User: A tryptophan ends the target chain, beside a largely helical site rich in tyrosines and glutamates. The target is Mediator of RNA polymerase II transcription subunit 31 from Tremellomycetes, and its partner is a 92-residue minibinder.

Target sequence: MQPLPTVLPPPALPDGTVPTRPKERQANLERFQAELEFVQCLANPLYLHELHVQKYFDDPAFLEYLKYLEYWRRPAYVRFIVYPTCLVYLTLLGQPRFRERMGDLGFIHDLMRKADRHHETW

Starting binder: NSPYDFSLKIYEHKVRFYQNAFREILRNMDERMRELILEMLRSLYERGRLSEEDYERLVELFNAGRFEEFIELFFKLGNPLAFSNFYAFVYA

A model of the two together, with the target as the first chain:
């Protein structure tokens, strides 16, 4: 999980609401961190291949989840993205042909060779 | 349910995927891979992503061959994104 500064305010839900009850605030923080971590893993072509192998792209609920993750492009959320390639792949995953090609390891290795390491760190 | 429910439902799958990938790397590690892993750990420490204590503990576990404890600590400290990029780099 990518570390977050401990002094950041609790994140709002994508609809703009902020839970006020302590238990709901904690669950919302866990959701925020899990989604931030997951959306950035989409920058990894080998993980995209795994999602194809495990049939996640065949699950309509997962495809709706990917559409839901588009909120990370909003100014309030994009500032937390460290690996911006994840948003490029999130866009491409909206295309059925791109999702189908995630099963092709030759294509995956091509993506990995083209994937830059513009991040400062592993 | 809702799209929000998937965030926690797929978390275990994601963690398991990266833990298994790291386990495979450690099982087949040669000297080049050993140096790359140590370089990743040092880079995380130098950029402030690991405390000195956590960095030293990870190196200690790694050098001692206590790989299950190493993997568990590495991912507990929130380094799956660092490993994801390391994994992609090694296999690029």
């Amino acid at each position: 999980m990518q570390p977050l500064p401990t002094v950041l305010p609790p994140p709002a839900l994508p609809d703009g609401t902020v839970p006020t009850r302590p238990k709901e605030r904690q669950a919302n923080l866990e959701r925020f961190q899990a989604e931030l971590e997951f959306v950035q893993c989409l920058a990894n072509p080998l993980y995209l291949h795994e999602l194809h192998v495990q049939k996640y792209f065949d699950d309509p609920a997962f495809l709706e989840y990917l559409k839901y993750l588009e909120y990370w492009r909003r100014p309030a959320y994009v500032r937390f993205i460290v690996y911006p390639t994840c948003l490029v792949y999130l866009t491409l995953l909206g295309q059925p042909r791109f999702r189908e090609r995630m099963g092709d390891l030759g294509f995956i290795h091509d993506l990995m060779r083209k994937a830059d390491r513009h991040h400062e760190t592993w | 349910n809702s799209p929000y429910d998937f965030s926690l439902k797929i978390y275990e799958h994601k963690v398991r995927f990266y833990q298994n990938a790291f386990r495979e790397i450690l099982r087949n590690m040669d000297e080049r891979m050993r140096e790359l892993i140590l370089e990743m750990l040092r880079s995380l420490y130098e950029r402030g992503r690991l405390s000195e204590e956590d960095y030293e503990r990870l190196v200690e576990l790694f050098n001692a061959g206590r790989f299950e404890e190493f993997i568990e600590l590495f991912f507990k400290l929130g380094n799956p994104l660092a490993f994801s990029n390391f994994y992609a780099f090694v296999y690029a």

How do they meet?

Model: All structures and binding outcomes here are computational estimates, and none has been measured. Binder helix 1 lies along target Phe38, Tyr47, Tyr56, Phe62 and Tyr65. Helix 5 meets target Asn44 and Tyr83 and, together with helix 2, Trp122. Each step changes the parent, meaning the best binder so far, and is compared with it.

User: Does p.Phe89Tyr make the binder stick better?

Model: No, predicted binding stays roughly where it is. Binder Phe89, in helix 5, rests against target Trp122, whereas tyrosine finds no lasting partner. That contact appears dispensable here, and the parent stays.

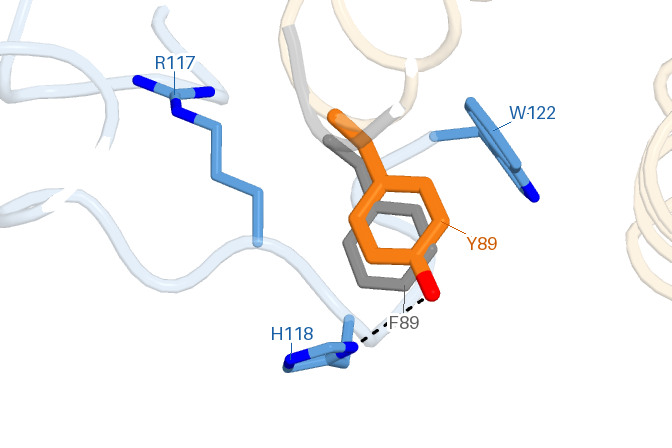
The p.Phe89Tyr change, with the old side chain gray, the new one orange, and target Arg117, His118 and Trp122 blue. Only one of the repeated predictions is pictured each time, with dashes for its possible hydrogen bonds; only those that persist from model to model count as bonds in the text.

User: What would you expect p.Phe17Leu/p.Glu39Asp to do to binding?

Model: Probably weaken it, according to the prediction. Binder Phe17, in helix 1, lies against target Tyr47 and Glu50, while binder Glu39, in helix 2, only grazes target Trp122. The variant cannot be placed reliably and is dropped. Losing the ring may matter, but neither change is isolated.

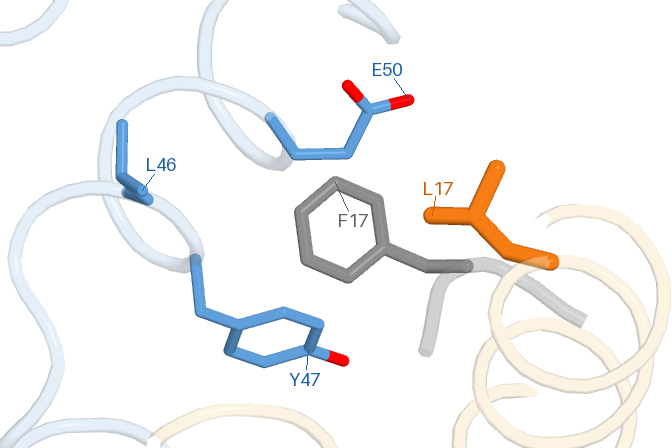
The p.Phe17Leu change beside target Leu46, Tyr47 and Glu50.

User: Could p.Phe89Tyr/p.Tyr91Ser give a tighter hold?

Model: No, the modelled hold stays similar, so the parent remains. Binder Tyr91, in helix 5, only brushes target Leu46 and Met112, and serine still brushes Leu46. Elsewhere, binder Lys14 stops packing against target Glu37.

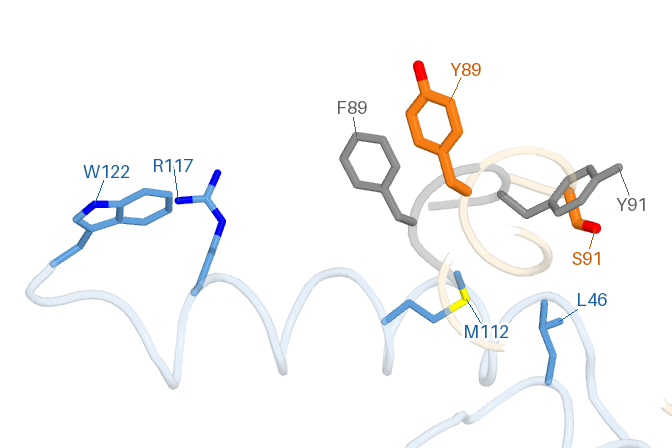
The p.Phe89Tyr/p.Tyr91Ser changes with target Leu46, Met112, Arg117 and Trp122.

User: Does p.His13Tyr improve binding?

Model: No, it makes predicted binding worse and is set aside. Binder His13, in helix 1, sits against target Tyr47 and Tyr56 and hydrogen-bonds to Glu50. The larger tyrosine may fit this spot poorly, though the variant's placement is too uncertain to show how.

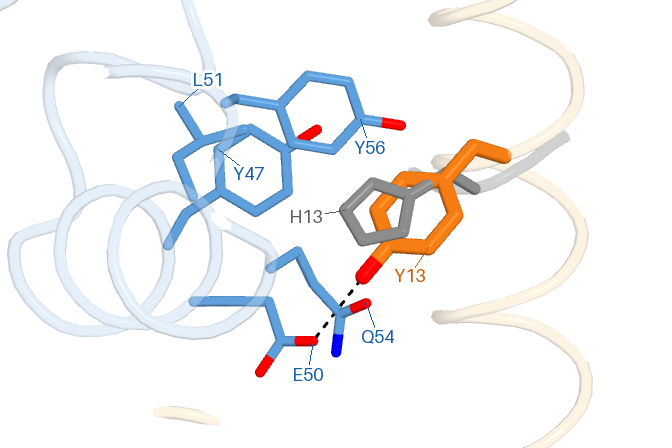
The p.His13Tyr change among target Tyr47, Glu50 and Tyr56.

User: What might p.Phe17Gly/p.Glu39Lys do to binding strength?

Model: It is expected to weaken it, so the parent stands. Glycine removes the ring facing target Tyr47 and tends to destabilize helices, while lysine reverses a charge near target Trp122. No dependable arrangement emerges. Both pairs that replace binder Phe17 fare worse, hinting that its ring matters, but both also alter position 39.

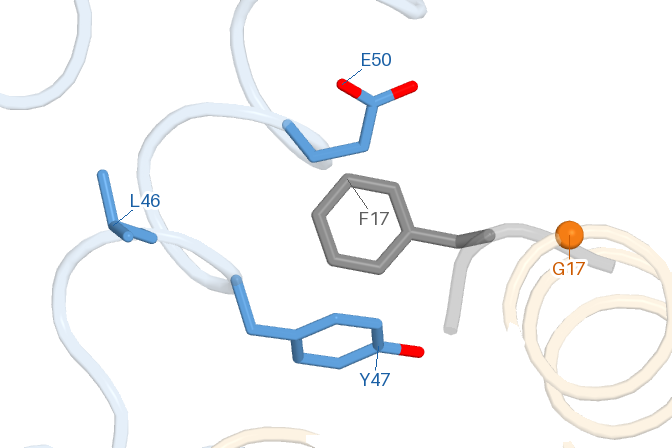
The p.Phe17Gly change beside target Leu46, Tyr47 and Glu50.

User: Could p.Lys14Ala tighten the hold?

Model: Yes, a tighter hold is predicted, and this becomes the parent. Binder Lys14, in helix 1, forms a salt bridge with target Glu37 and touches Phe38, Cys41 and Tyr47. Alanine keeps only Tyr47. Binder Tyr4 and Tyr11 now reach target Ala27 and Glu37 respectively, while binder Tyr18 leaves target Cys41. A small, helix-favoring residue may seat the helix better than a long, charged one, even at the cost of a salt bridge.

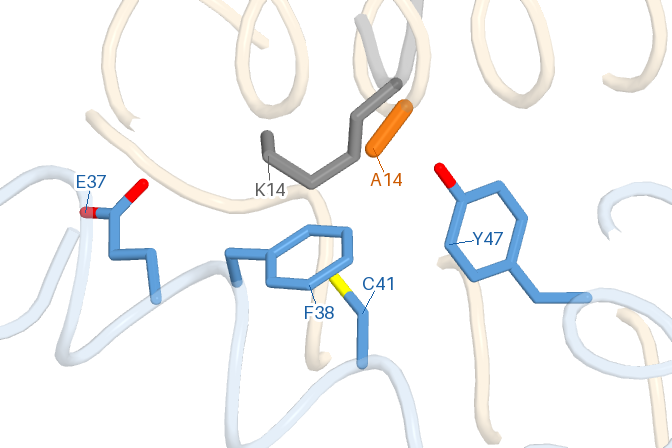
The p.Lys14Ala change with target Glu37, Phe38, Cys41 and Tyr47.

User: Does p.Asn85Tyr help the binder stick?

Model: No, computed binding is about level, and the change is not kept. In helix 5, tyrosine still leans on target Tyr83 but lacks asparagine's hydrogen bond to it. Binder Ser84 also loses its bond to target Asn44, so neither bond seems essential.

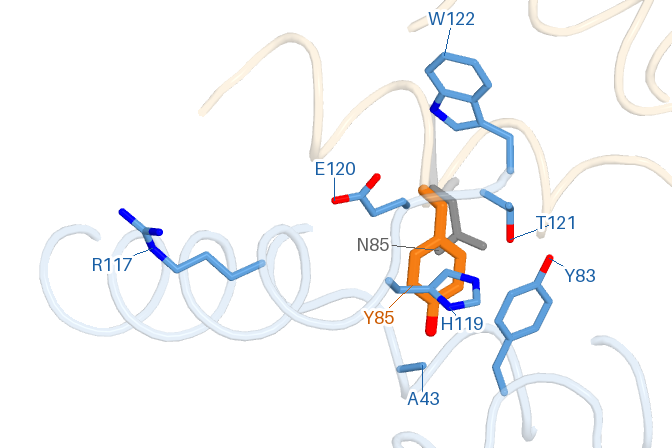
The p.Asn85Tyr change near target Tyr83, His119 and Trp122.

User: What effect, if any, would you expect from p.Tyr4Trp?

Model: Probably none on predicted binding, so tyrosine stays. Binder Tyr4, early in helix 1, touches target Ala27 and Arg31. Tryptophan keeps only Arg31, and its larger ring brings no evident advantage.

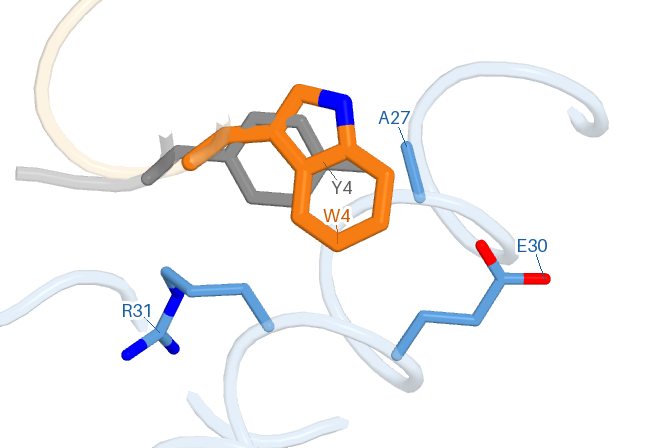
The p.Tyr4Trp change beside target Ala27, Glu30 and Arg31.

User: Could p.His13Ile/p.Arg47Val give a firmer grip?

Model: No, the predicted grip is far looser, and the pair is dropped. In this parent, binder His13 hydrogen-bonds to target Tyr47, and binder Arg47, in helix 2, to the backbone of target Trp122. Neither new side chain can make such bonds, a plausible cost, but the variant has no reliable placement and the two effects cannot be separated.

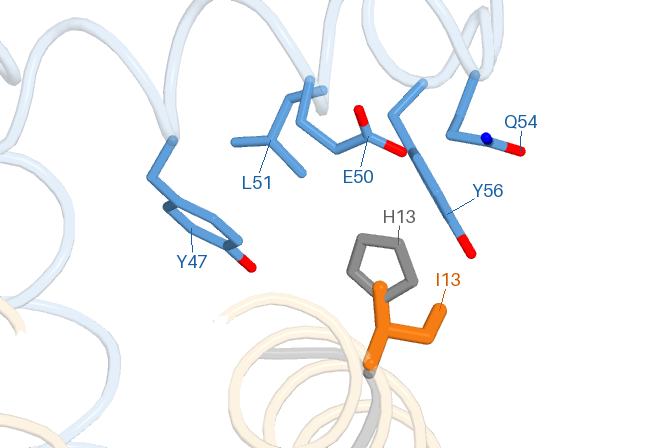
The p.His13Ile change among target Tyr47, Glu50 and Tyr56.

User: Does p.Leu81Asp make it stick better?

Model: No, modelled binding stays about the same, and the parent is retained. Binder Leu81, in helix 5, covers target Gln40, Cys41 and Tyr83. Aspartate makes no stable contact, perhaps because target Glu37 nearby shares its charge. The binder shifts, losing helix 2 contacts with target Trp122 while helix 1 gains target Asn28 and Leu46, which may compensate.

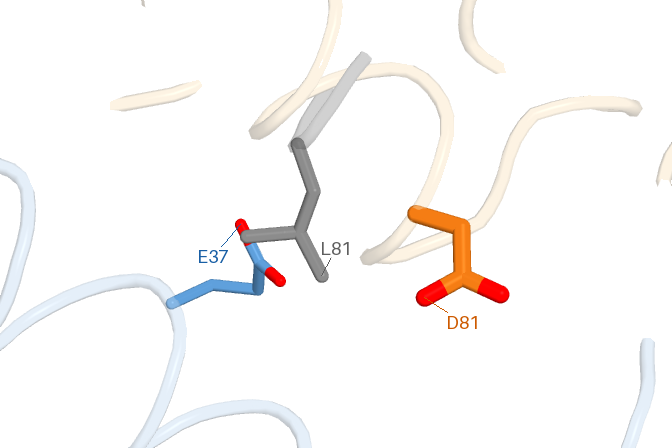
The p.Leu81Asp change near target Glu37, with the old binder laid onto the new pose.

User: What would you expect of p.Leu81Ala/p.Phe89Tyr?

Model: Much stronger predicted binding, making this the parent. Binder Ala81 nestles against target Glu37, Gln40 and Tyr83, and its backbone hydrogen-bonds to Glu37. Binder Tyr89 meets target His119 and Trp122, where phenylalanine meets Thr121 and Trp122. Binder Ser84 and Ala88 gain packing on target Cys41 and Asn44 respectively, although helix 5 loses hydrogen bonds to target Asn44 and Tyr83.

A small, uncharged residue at 81 may let the helix settle closer. Still, p.Phe89Tyr alone is neutral only on an earlier parent, so the credit belongs to the pair.

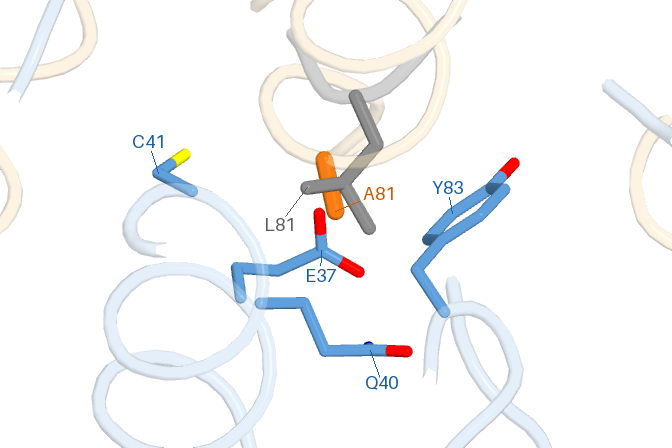
The p.Leu81Ala change with target Glu37, Gln40, Cys41 and Tyr83.

User: Could p.Tyr18Ile/p.Arg47Asn tighten the hold?

Model: No, the computed hold is far looser, and neither change is kept. Binder Tyr18, in helix 1, lies against target Cys41 and Tyr47 and hydrogen-bonds to Asn44; isoleucine sustains none of this. Binder Asn47 merely skims target Trp122, losing arginine's packing and its bond to the backbone there. Either loss could contribute.

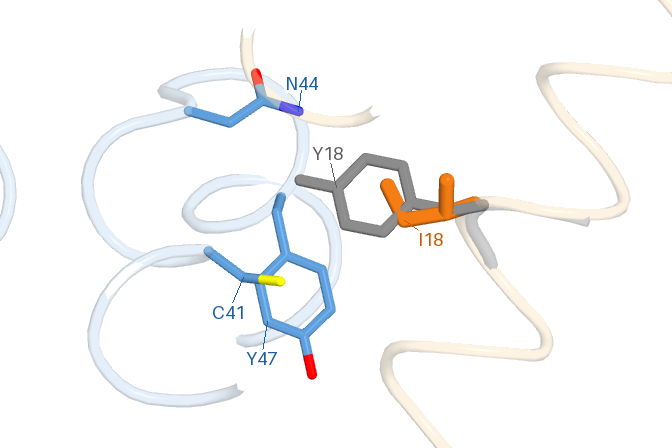
The p.Tyr18Ile change beside target Cys41, Asn44 and Tyr47.

User: Does p.Tyr91Ser improve binding on this parent?

Model: Yes, it improves predicted binding and is carried forward. Binder Tyr91 here presses on target Leu46 and Met112, which serine hardly reaches, so the contacts do not explain the gain. The same change is neutral alongside p.Phe89Tyr in the starting binder, suggesting that its effect depends on the surrounding sequence.

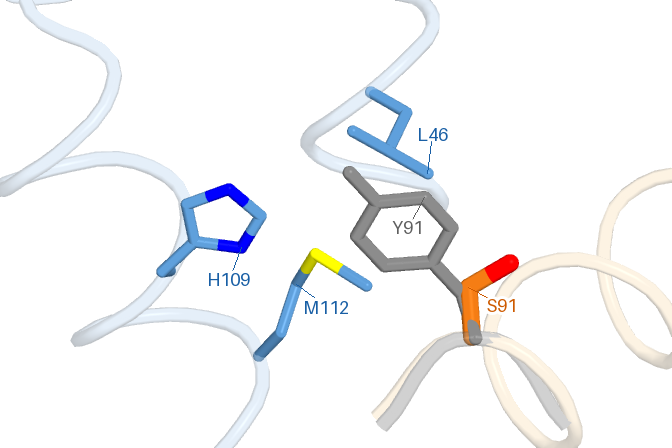
The p.Tyr91Ser change near target Leu46, His109 and Met112.

User: What should p.His13Asp/p.Ala88Met do to binding?

Model: Probably nothing, as modelled, so the parent stays. Binder Asp13 trades histidine's packing and its bond to target Tyr47 for a hydrogen bond to target Tyr56. In helix 5, binder Met88 keeps target Asn44 and exchanges Arg117 for Pro45 and Ala115. Each change may be tolerated, or one may offset the other.

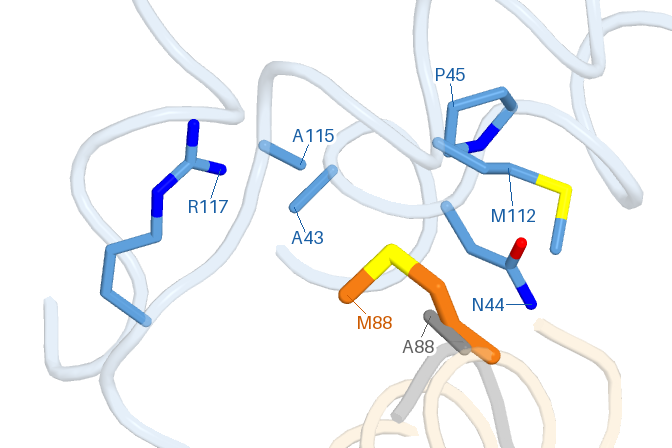
The p.Ala88Met change with target Asn44, Pro45, Ala115 and Arg117.

User: Could p.Tyr18His/p.Pro80Val give a tighter hold?

Model: Yes, the predicted hold is tighter, and both join the parent. Binder His18 keeps a ring against target Cys41 and Tyr47, as isoleucine does not, though it loses the bond to Asn44. In helix 5, binder Pro80 simply touches target Glu37, whereas Val80 hydrogen-bonds to it through the backbone, plausibly using the amide hydrogen that proline lacks. Binder His13 and Ser84 also regain bonds to target Glu50 and Asn44 respectively. Neither change can be credited alone.

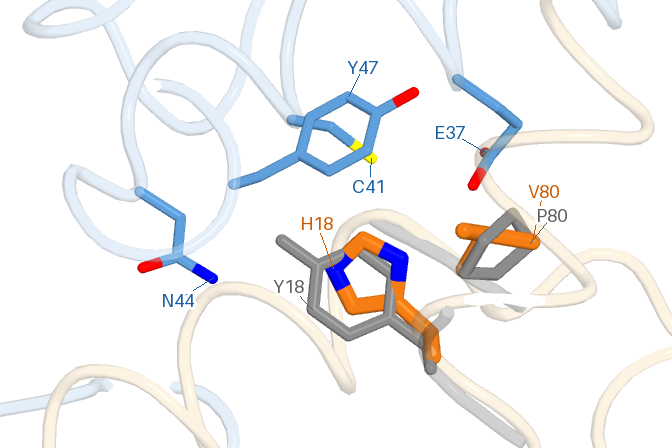
The p.Tyr18His/p.Pro80Val changes with target Glu37, Cys41, Asn44 and Tyr47.

User: Does p.Tyr4Arg make the binder stick better?

Model: No, computed binding hardly moves, and the parent keeps tyrosine. Arginine preserves the contacts with target Ala27 and Arg31 and adds a salt bridge to Glu30, while binder Phe6 loses target Phe62. A charge pair at the rim may be worth little in competition with water.

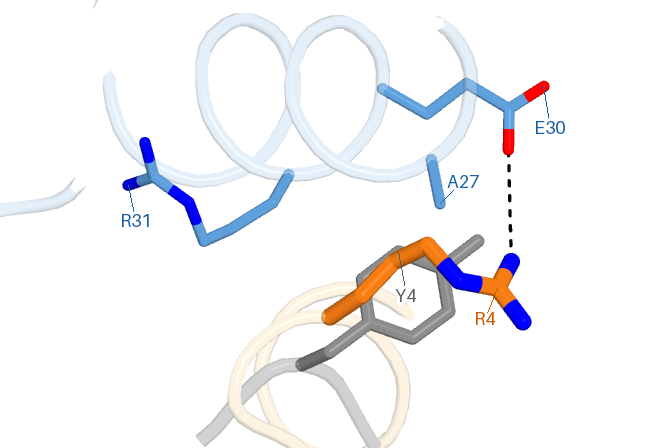
The p.Tyr4Arg change beside target Ala27, Glu30 and Arg31.

User: What do you expect from p.Leu8Gly/p.Arg47Lys?

Model: Probably no difference in predicted strength, so neither is adopted. Binder position 8, in helix 1, has no persistent target contact with either residue. Binder Arg47 only skirts the target's chain ends in this parent, and lysine likewise grazes target Thr121 and Trp122, so little seems to be at stake.

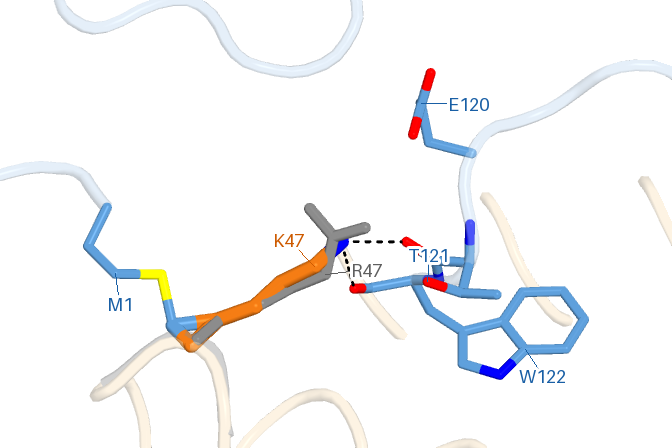
The p.Arg47Lys change near target Met1, Glu120, Thr121 and Trp122.

User: Could p.Ile10Val firm up the hold?

Model: No, the modelled hold stays similar, and isoleucine remains. Binder Ile10, in helix 1, fits among target Phe38, Tyr56, Phe62 and Tyr65. Valine, one carbon smaller, retains just the two phenylalanines, which appears to be enough.

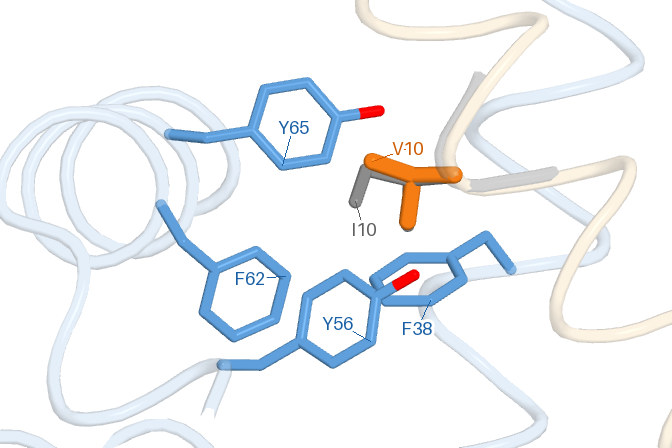
The p.Ile10Val change among target Phe38, Tyr56, Phe62 and Tyr65.

User: Which design ranks best overall?

Model: The one carrying p.Lys14Ala/p.Tyr18His/p.Pro80Val/p.Leu81Ala/p.Phe89Tyr/p.Tyr91Ser. Its predicted binding is far better than the starting binder's, and its interface is modelled with confidence.

Its sequence: NSPYDFSLKIYEHAVRFHQNAFREILRNMDERMRELILEMLRSLYERGRLSEEDYERLVELFNAGRFEEFIELFFKLGNVAAFSNFYAYVSA

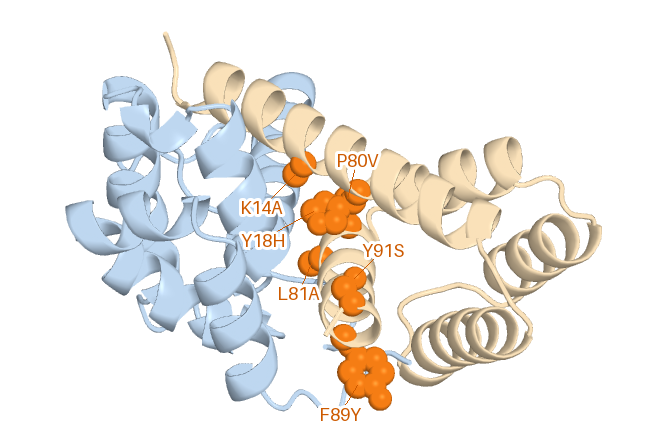
The whole final complex, with the target pale blue, the binder pale orange, and side chains that differ from the start as orange spheres.

User: What does this target want from a binder?

Model: Along binder helix 1, the predictions favor hydrophobic side chains against the target's aromatic cluster: Phe6, and isoleucine or valine at 10. Binder Ser7 hydrogen-bonds to target Glu35 and Tyr65, though positions 6 and 7 are never varied. Around target Tyr47, they favor binder His13, a small Ala14, and rings at 17 and 18.

In helix 5, they favor binder Val80 and Ala81, whose backbones bond to target Glu37, although each arrives paired with another change. Binder Phe86 and Tyr89, with Met40 from helix 2, give target Trp122 broad nonpolar surfaces, and serine suits binder position 91 in this setting.

The changes to avoid are tyrosine at binder position 13 and the pairs that put isoleucine there or remove a ring at 17 or 18. A larger ring or an added salt bridge at position 4 brings no predicted gain.